# Nanobody design against a Kocuria XRE family transcriptional regulator

Target, an XRE family transcriptional regulator from Kocuria (possibly a single domain of it): MQYLRSVLPHGTISVMTTHKQLALSIRSRMALRDMTQAGLADAIGMGRSALSARMGGSREFTFSELQAIAAALGVSLRDLLPATEEEQR

Starting nanobody (VHH): QVQLQESGGGLVQAGGSLRLSCAASGRIFSINAMGWYRQAPGKERELVATITNSGTKLYADSVRGRFTIARDNAKNTVYLQMNSLNPEDTAVYYCNALVSRGGSGRYKHYWGQGTQVTVSS

Co-folded model of the target and the binder:
């Protein structure tokens, strides 16, 4: 069983165990900015279908993509990534 | 198309507890997630906690371990149990529903009117 257990600016991300929480984190923060998924794709220079695939879980996010998403959403990468011990309860 | 009714706010002393509720009505079958955000005077609105239909939960670091989000799918109601409250938790708390508008990641957010939580020191 793999969880995202390291929430560091350069930490390892396991899509298998934390993707749903990461997607929820991204969407919840998009709500604060009234940002559409198309708007996020444009802001980070990613194709809309490419972002959709990552949000849906068929493709993994890279570290640099997550950095770009965090910047577009006005949060640190640490704030964007799920906390492992509290989120597993 | 979705209406949100918040309740449970109020005044409480530091160290106390409150439970917020948010009932959804209208086209509720399209709701993918519900959650709580808050806005303190002079600050931007911030995420507090969210929960999906499948039970995936997310908490802000500042409330983890103290707040618990839960959802009653039969009543389409989300709850926020707030324990160990401190004055920094003072804010208007807003319920939010994330509604799917089709495939392809098209979503719309619906907001409640807010409920005041005041924590006295």
């Amino acid at each position: 069983m793999q969880y995202l257990r390291s929430v560091l600016p350069h930490g390892t991300i396991s899509v298998m165990t934390t993707h749903k929480q990461l997607a929820l984190s991204i969407r919840s923060r998009m709500a604060l900015r009234d940002m559409t998924q198309a708007g996020l794709a444009d802001a980070i220079g990613m194709g809309r279908s490419a972002l959709s695939a990552r949000m849906g879980g068929s493709r993994e996010f890279t570290f640099s993509e997550l950095q770009a998403i965090a910047a577009a959403l006005g949060v640190s990468l640490r704030d964007l990534l799920p906390a492992t011990e509290e989120e597993q309860r | 198309q979705v209406q949100l009714q918040e309740s449970g706010g109020g005044l409480v002393q530091a160290g106390g507890s409150l439970r917020l509720s948010c009932a959804a009505s209208g086209r509720i079958f399209s709701i993918n997630a519900m959650g709580w955000y808050r806005q303190a005077p002079g600050k931007e609105r911030e995420l507090v906690a969210t929960i999906t239909n499948s039970g995936t939960k997310l908490y802000a670091d500042s409330v983890r371990g103290r707040f618990t989000i839960a959802r009653d799918n039969a009543k389409n109601t989300v709850y926020l149990q707030m324990n160990s409250l401190n004055p920094e938790d003072t804010a208007v708390y807003y319920c939010n529903a994330l509604v799917s508008r089709g495939g392809s990641g098209r979503y719309k957010h619906y907001w409640g009117q807010g409920t005041q939580v005041t924590v006295s020191s």

## The site

The nanobody lay along a helical stretch of the target running from Lys20 to Leu32. Its CDR2 covered one end, with Thr56 against target Lys20 and Gln21, and Thr50, Thr52 and Leu58 around target Leu24. From CDR3, Leu98 and Tyr107 rested on target Arg27. Framework residues Tyr37, Arg45, Leu47 and Trp111 met target Ser28, Ala31 and Leu32.

All structures and changes in binding described here were predicted by computation, and none was confirmed by measurement. Each candidate was made from the working design, the best sequence up to that point, and compared with it. Residues are numbered sequentially along each chain, without an antibody numbering scheme.

## CDR3 beside Arg27 and Ala31

Y107D gave a large predicted loss in binding. Binder Tyr107 had packed against target Arg27, and with aspartate there the complex could not be modelled reliably. An acid near an arginine may look attractive, but aspartate is short and lacks the broad ring that can lie against an arginine side chain. Losing that surface probably outweighed any charge attraction.

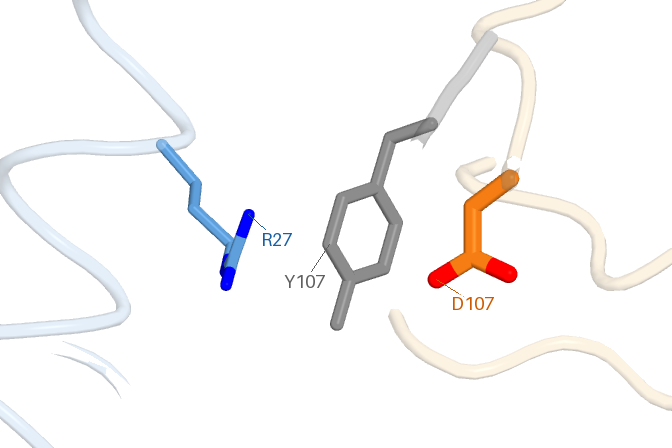
Y107D near target Arg27, overlaid on the earlier design's pose, with the old side chain in gray, the new one in orange and target residues in blue. Dashes in these pictures mark polar contacts in a single prediction; some don't hold up in repeat predictions, and the text doesn't count them.

R101L/H109A produced a predicted gain and became the working design. Binder position 101 had no stable contact with the target as either arginine or leucine. His109 had packed on target Ala31, which the smaller alanine only grazed. These contacts do not explain the gain, and neither replacement can be credited alone.

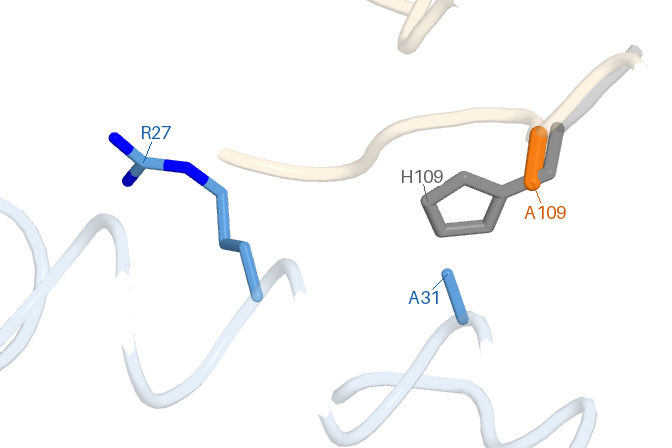
H109A with target Arg27 and Ala31.

## CDR2 along the Lys20 to Ser28 stretch

L58D/R106Y led to a large predicted loss. In the working design, binder Leu58 sat against target Leu24, Ser25 and Pro82, while Arg106 made no lasting contact. The candidate had no dependable pose. Placing a charge against a largely nonpolar patch is a plausible cause, although the replacement at 106 may have contributed.

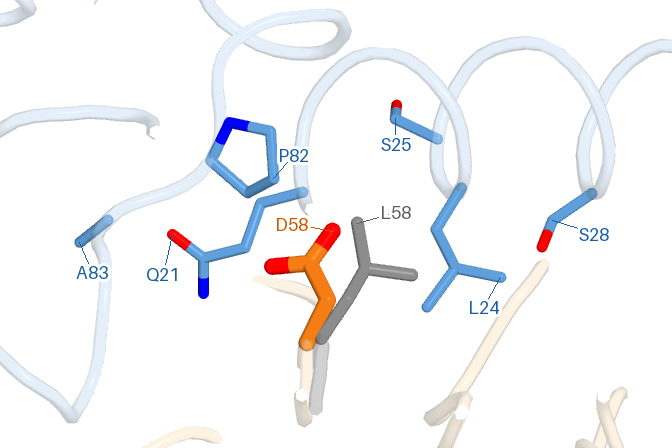
L58D overlaid on the earlier design's pose, with target Leu24, Ser25 and Pro82 among the residues shown.

With T56K, the predicted loss was also large. Binder Thr56 had packed against target Lys20 and Gln21, and no convincing arrangement emerged for the lysine version. A long, positive side chain may have been hard to accommodate beside the target's own lysine.

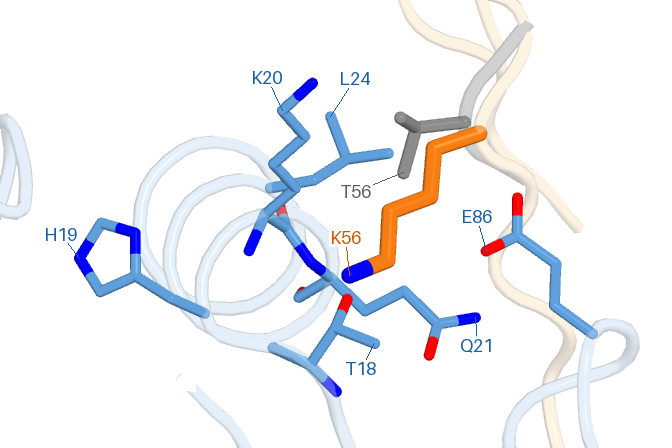
T56K overlaid on the earlier design's pose, near target Lys20, Gln21 and Leu24.

T50L came out as a large predicted loss. Binder Thr50 had touched target Leu24, and in the starting design it had also hydrogen-bonded to target Ser28. The candidate's placement on the target was uncertain. Leucine might seem a natural partner for Leu24, but it is bulkier than threonine and has no hydroxyl, and either difference could have mattered.

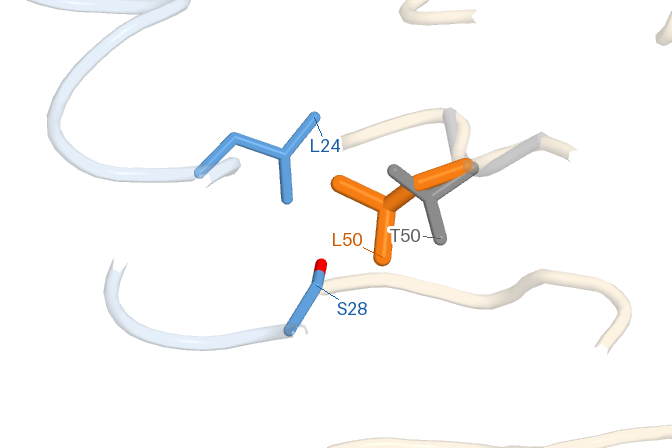
T50L overlaid on the earlier design's pose, with target Leu24 and Ser28.

I51L brought a predicted loss. Neither side chain at binder position 51 kept a contact with the target, and a new contact elsewhere, between binder Arg64 and target Gln88, did not compensate. The contacts leave this result unexplained, though the differently branched side chain might have altered the support beneath CDR2.

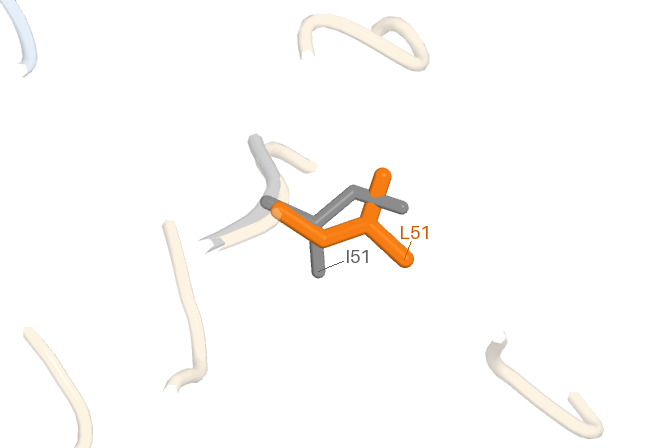
I51L, with no target residue near enough to be drawn.

T56I/K57R left predicted binding essentially unchanged and was not kept. Binder Ile56 packed on target Lys20 and Gln21 just as threonine had. Arg57 retained the hydrogen bond that Lys57 had made to target Gln21. That bond came from the binder's backbone, so it could survive a change of side chain.

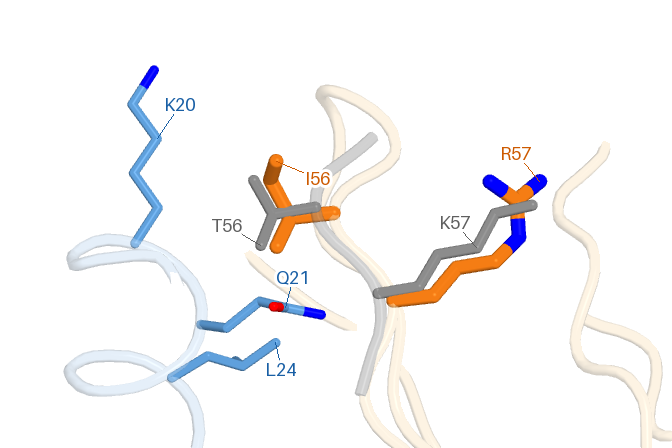
T56I/K57R with target Lys20, Gln21 and Leu24.

For G55R/L58Y, the prediction was a large loss. Binder Gly55 had no regular target contact, whereas Leu58 had lain against target Leu24, Ser25 and Pro82. The new pose was too uncertain to interpret. Tyrosine may have fitted that patch poorly, or replacing glycine may have strained the CDR2 turn, and this pair could not separate the two.

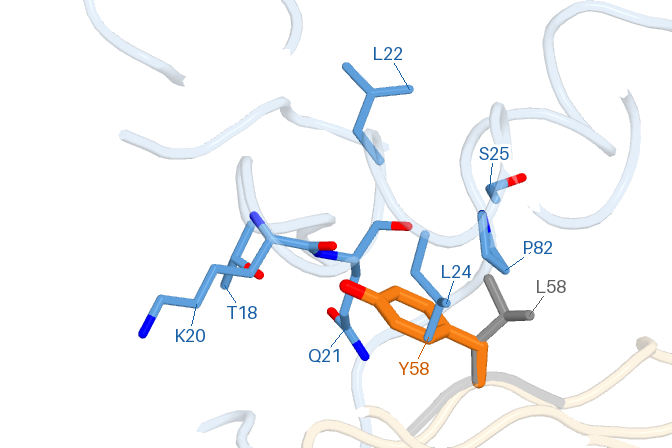
L58Y overlaid on the earlier design's pose, with target residues including Leu24, Ser25 and Pro82.

## CDR2 and CDR3 around Leu24 and Arg27

Y59W/L98F resulted in a large predicted loss. Binder Tyr59 had only brushed target Pro82, and Leu98 had packed on target Arg27. Both replacements added bulk, and the modelling found no trustworthy complex. Crowding near Arg27 is one possible explanation, but the tryptophan could also have been responsible.

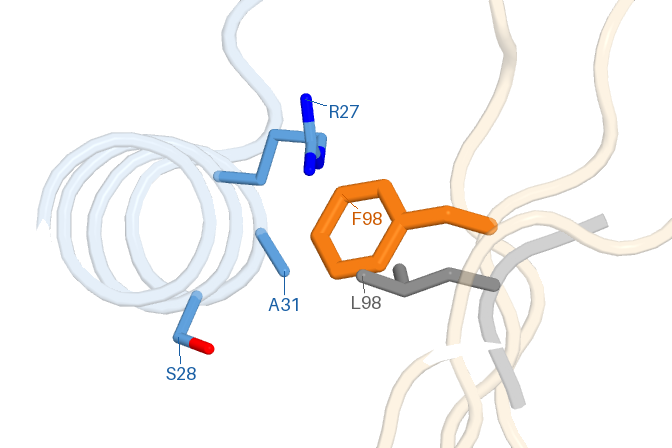
L98F with target Arg27, Ser28 and Ala31.

T56I on its own made no appreciable difference to predicted binding, and the working design stayed as it was. Isoleucine again preserved the binder's packing on target Lys20 and Gln21. Threonine and isoleucine both branch close to the backbone, so a compact, uncharged shape seemed to matter more here than the hydroxyl. The result also suggested that K57R had been roughly neutral in the earlier pair.

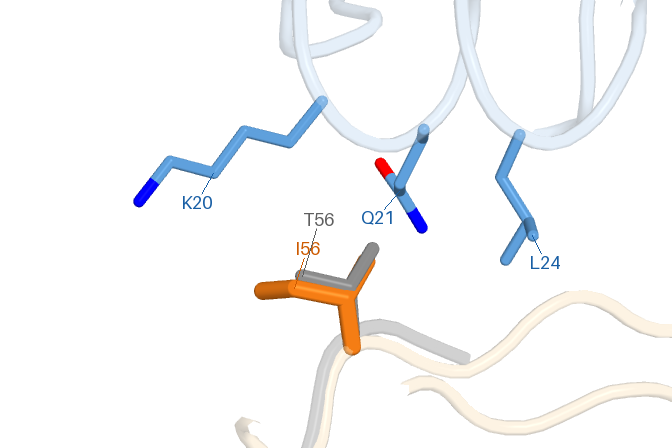
T56I with target Lys20, Gln21 and Leu24.

A large predicted loss followed L58H/L98I. The two binder leucines had covered separate spots, Leu58 on target Leu24, Ser25 and Pro82, and Leu98 on target Arg27. No reliable pose was obtained once they were replaced. Histidine introduced polarity at the first spot and isoleucine changed the shape at the second, and either could have disturbed the packing.

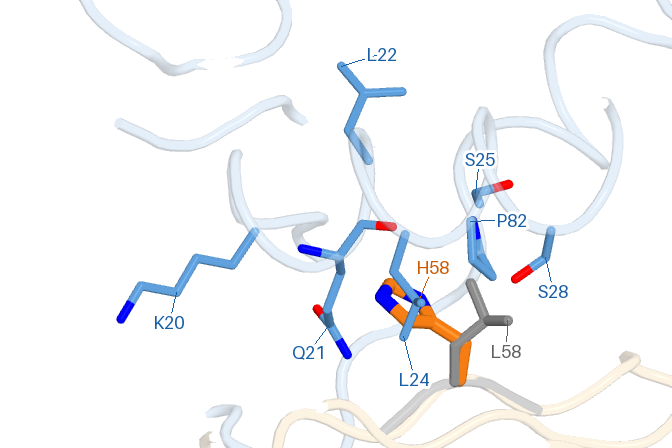
L58H overlaid on the earlier design's pose, near target Leu24, Ser25, Ser28 and Pro82.

T56S/L98H was likewise predicted to lose a great deal of binding. Binder Thr56 had contacted target Lys20 and Gln21, and Leu98 had contacted target Arg27, but the candidate's contacts could not be established. Serine offers less packing surface than threonine, and histidine is more polar than leucine. How the loss divided between them remained unknown.

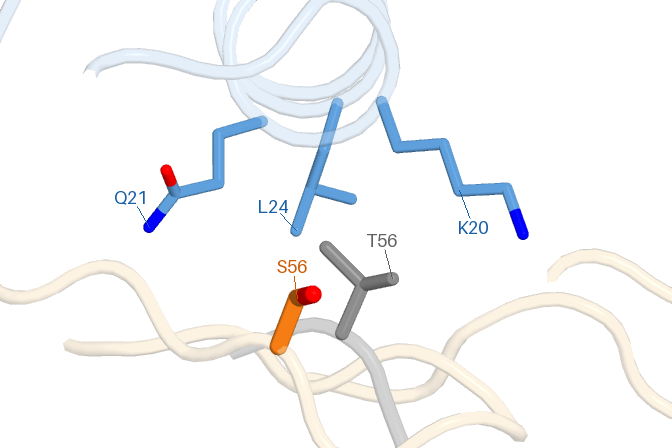
T56S with target Lys20, Gln21 and Leu24.

K57L/L58Y registered a large predicted loss. Binder Leu57 kept the backbone hydrogen bond to target Gln21. Tyr58 still touched target Ser25 and Pro82 and formed a hydrogen bond to target Arg29, but it no longer packed on Leu24. The new polar contact may have been a poor exchange for covering that leucine, although an effect of K57L could not be excluded.

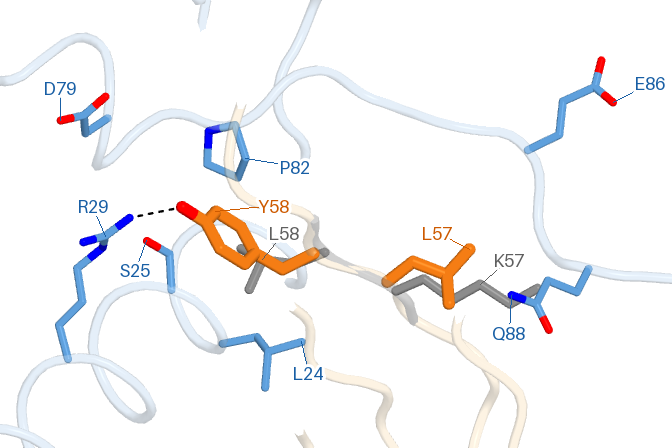
K57L/L58Y with target residues including Leu24, Ser25, Arg29 and Pro82.

The outcome for T50L/Y107E was a large predicted loss. The replacements affected binder Thr50, against target Leu24, and Tyr107, against target Arg27, and left no credible pose. T50L had already caused a large predicted loss by itself, so this candidate said little about whether glutamate could stand in for the tyrosine.

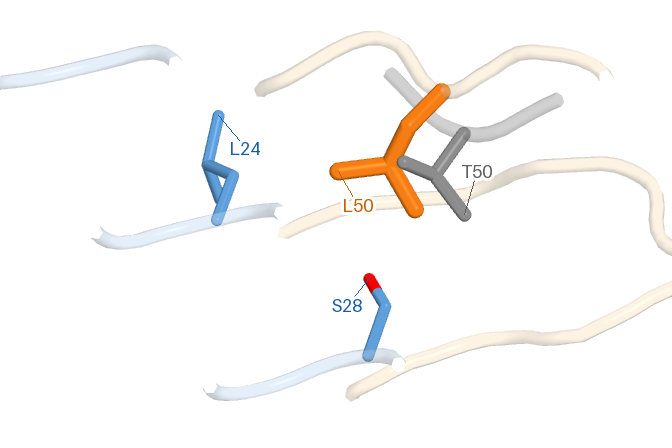
T50L with target Leu24 and Ser28.

S54G was about neutral for predicted binding and was not adopted. Binder position 54 had no persistent target contact before or after, so removing its small side chain apparently took nothing from the interface.

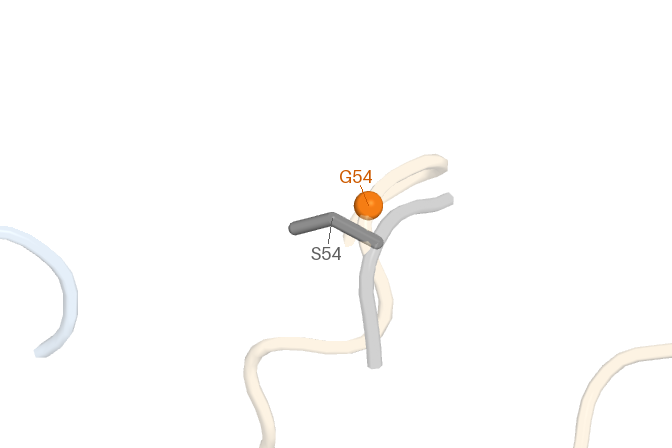
S54G, with no target residue within drawing range.

## Positions 33 and 58 beside Leu24

A33D yielded a large predicted gain, and this candidate became the working design. In the binder's CDR1, Ala33 had scarcely reached target Leu24. Aspartate packed against that leucine and formed a salt bridge with target Arg27, while the hydrogen bond from binder Thr50 to target Ser28 reappeared. Unlike Y107D, this replacement supplied a negative charge for Arg27 without removing a side chain that packed on it, which probably explains the difference.

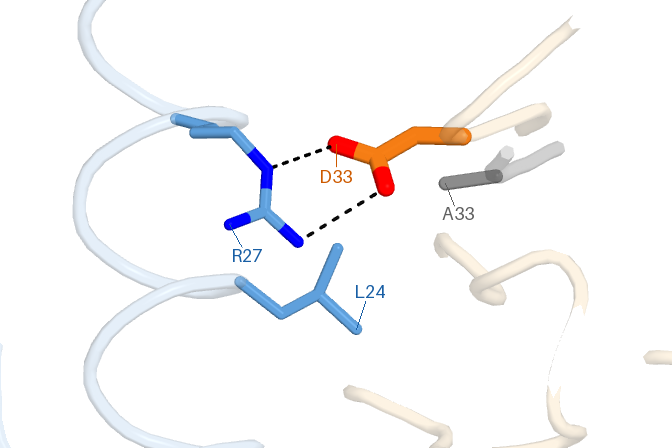
A33D with target Leu24 and Arg27.

D33T/L101R showed a predicted loss against the new working design. Binder Thr33 made only glancing contact with target Leu24 and Arg27, and the salt bridge was gone. Position 101, returned to arginine, still had no stable target contact. The contacts pointed to position 33 as the likelier cause, though the two replacements were made together.

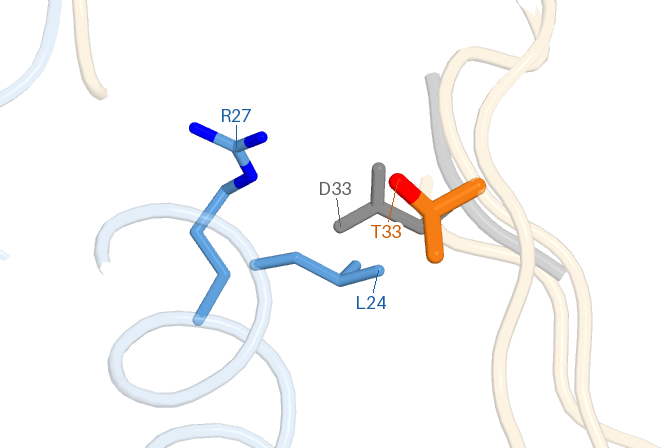
D33T with target Leu24 and Arg27.

D33N, too, gave a predicted loss. Asparagine is nearly the same size as aspartate and kept the binder's packing on target Leu24, but being uncharged it could not keep the salt bridge to Arg27. A new salt bridge between binder Asp61 and target Arg5 did not make up the difference. This close comparison suggested that the charge at position 33 mattered, beyond simply filling the space.

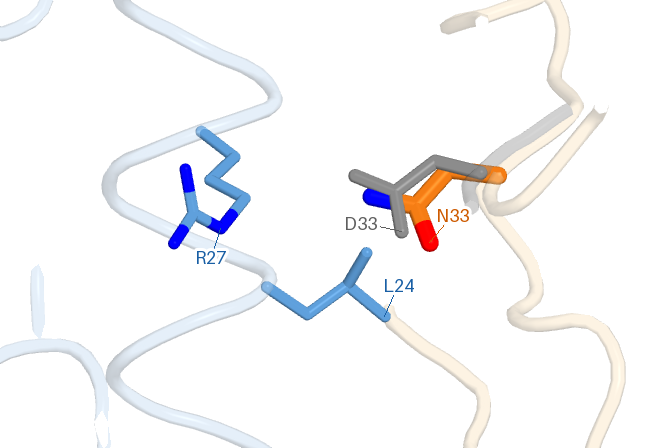
D33N with target Leu24 and Arg27.

With L58F, predicted binding stayed about level, and the replacement was not carried forward. Binder Phe58 packed on target Leu24, Ser25 and Pro82 as leucine had, and binder Leu47 picked up a contact with target Arg29. An aromatic ring could therefore fit here, at least with Asp33 present. The predicted losses with tyrosine may have reflected its hydroxyl or the accompanying replacements rather than ring size.

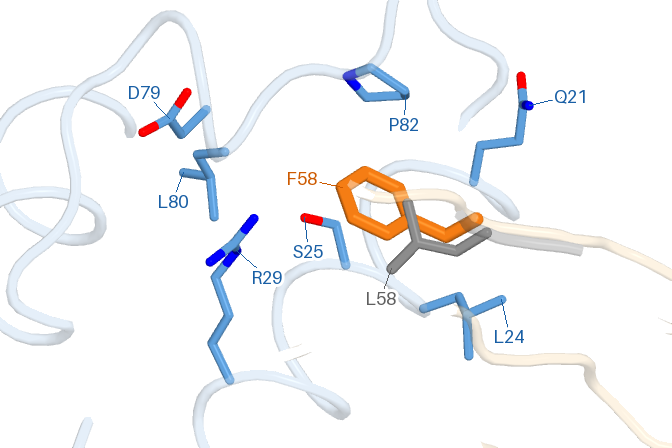
L58F with target residues including Leu24, Ser25, Arg29 and Pro82.

## The resulting design

The best design overall carried A33D/R101L/H109A. It had a confidently modelled interface and showed a large predicted gain over the starting nanobody.

Final sequence: QVQLQESGGGLVQAGGSLRLSCAASGRIFSINDMGWYRQAPGKERELVATITNSGTKLYADSVRGRFTIARDNAKNTVYLQMNSLNPEDTAVYYCNALVSLGGSGRYKAYWGQGTQVTVSS

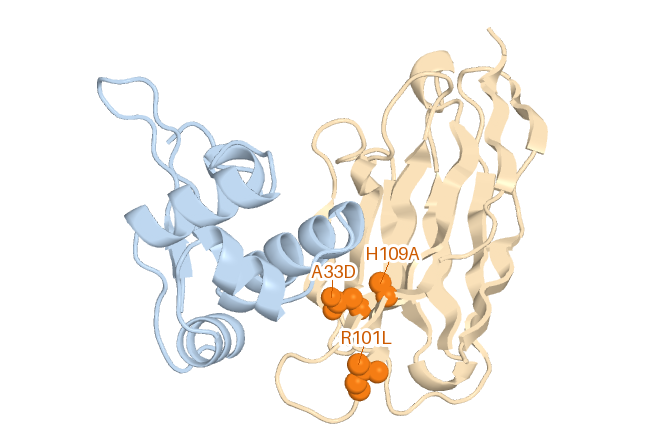
The whole final complex, with the target in pale blue, the binder in pale orange and the side chains that differ from the start as orange spheres.

## What the target wants from a binder

The predictions favored a binder that covered target Leu24 and gave target Arg27 both packing and a negative partner. Aspartate at binder position 33 served both residues, and neutral asparagine was an inadequate substitute. Tyr107 and Leu98 supplied the packing on Arg27 and were best retained, although Leu98 was only ever replaced alongside another residue.

In CDR2, the predictions favored a small, hydroxyl-bearing threonine at 50, a compact uncharged threonine or isoleucine at 56, and a nonpolar leucine or phenylalanine at 58. Framework residues Tyr37, Arg45, Leu47 and Trp111 continued to cover target Ser28, Ala31 and Leu32, but they were never varied.

The predictions argued against leucine at binder position 50 or 51, lysine at 56, and trading the ring at 107 for aspartate. Polar or charged residues at 58 also looked unfavorable, with the caveat that each was tried as part of a pair.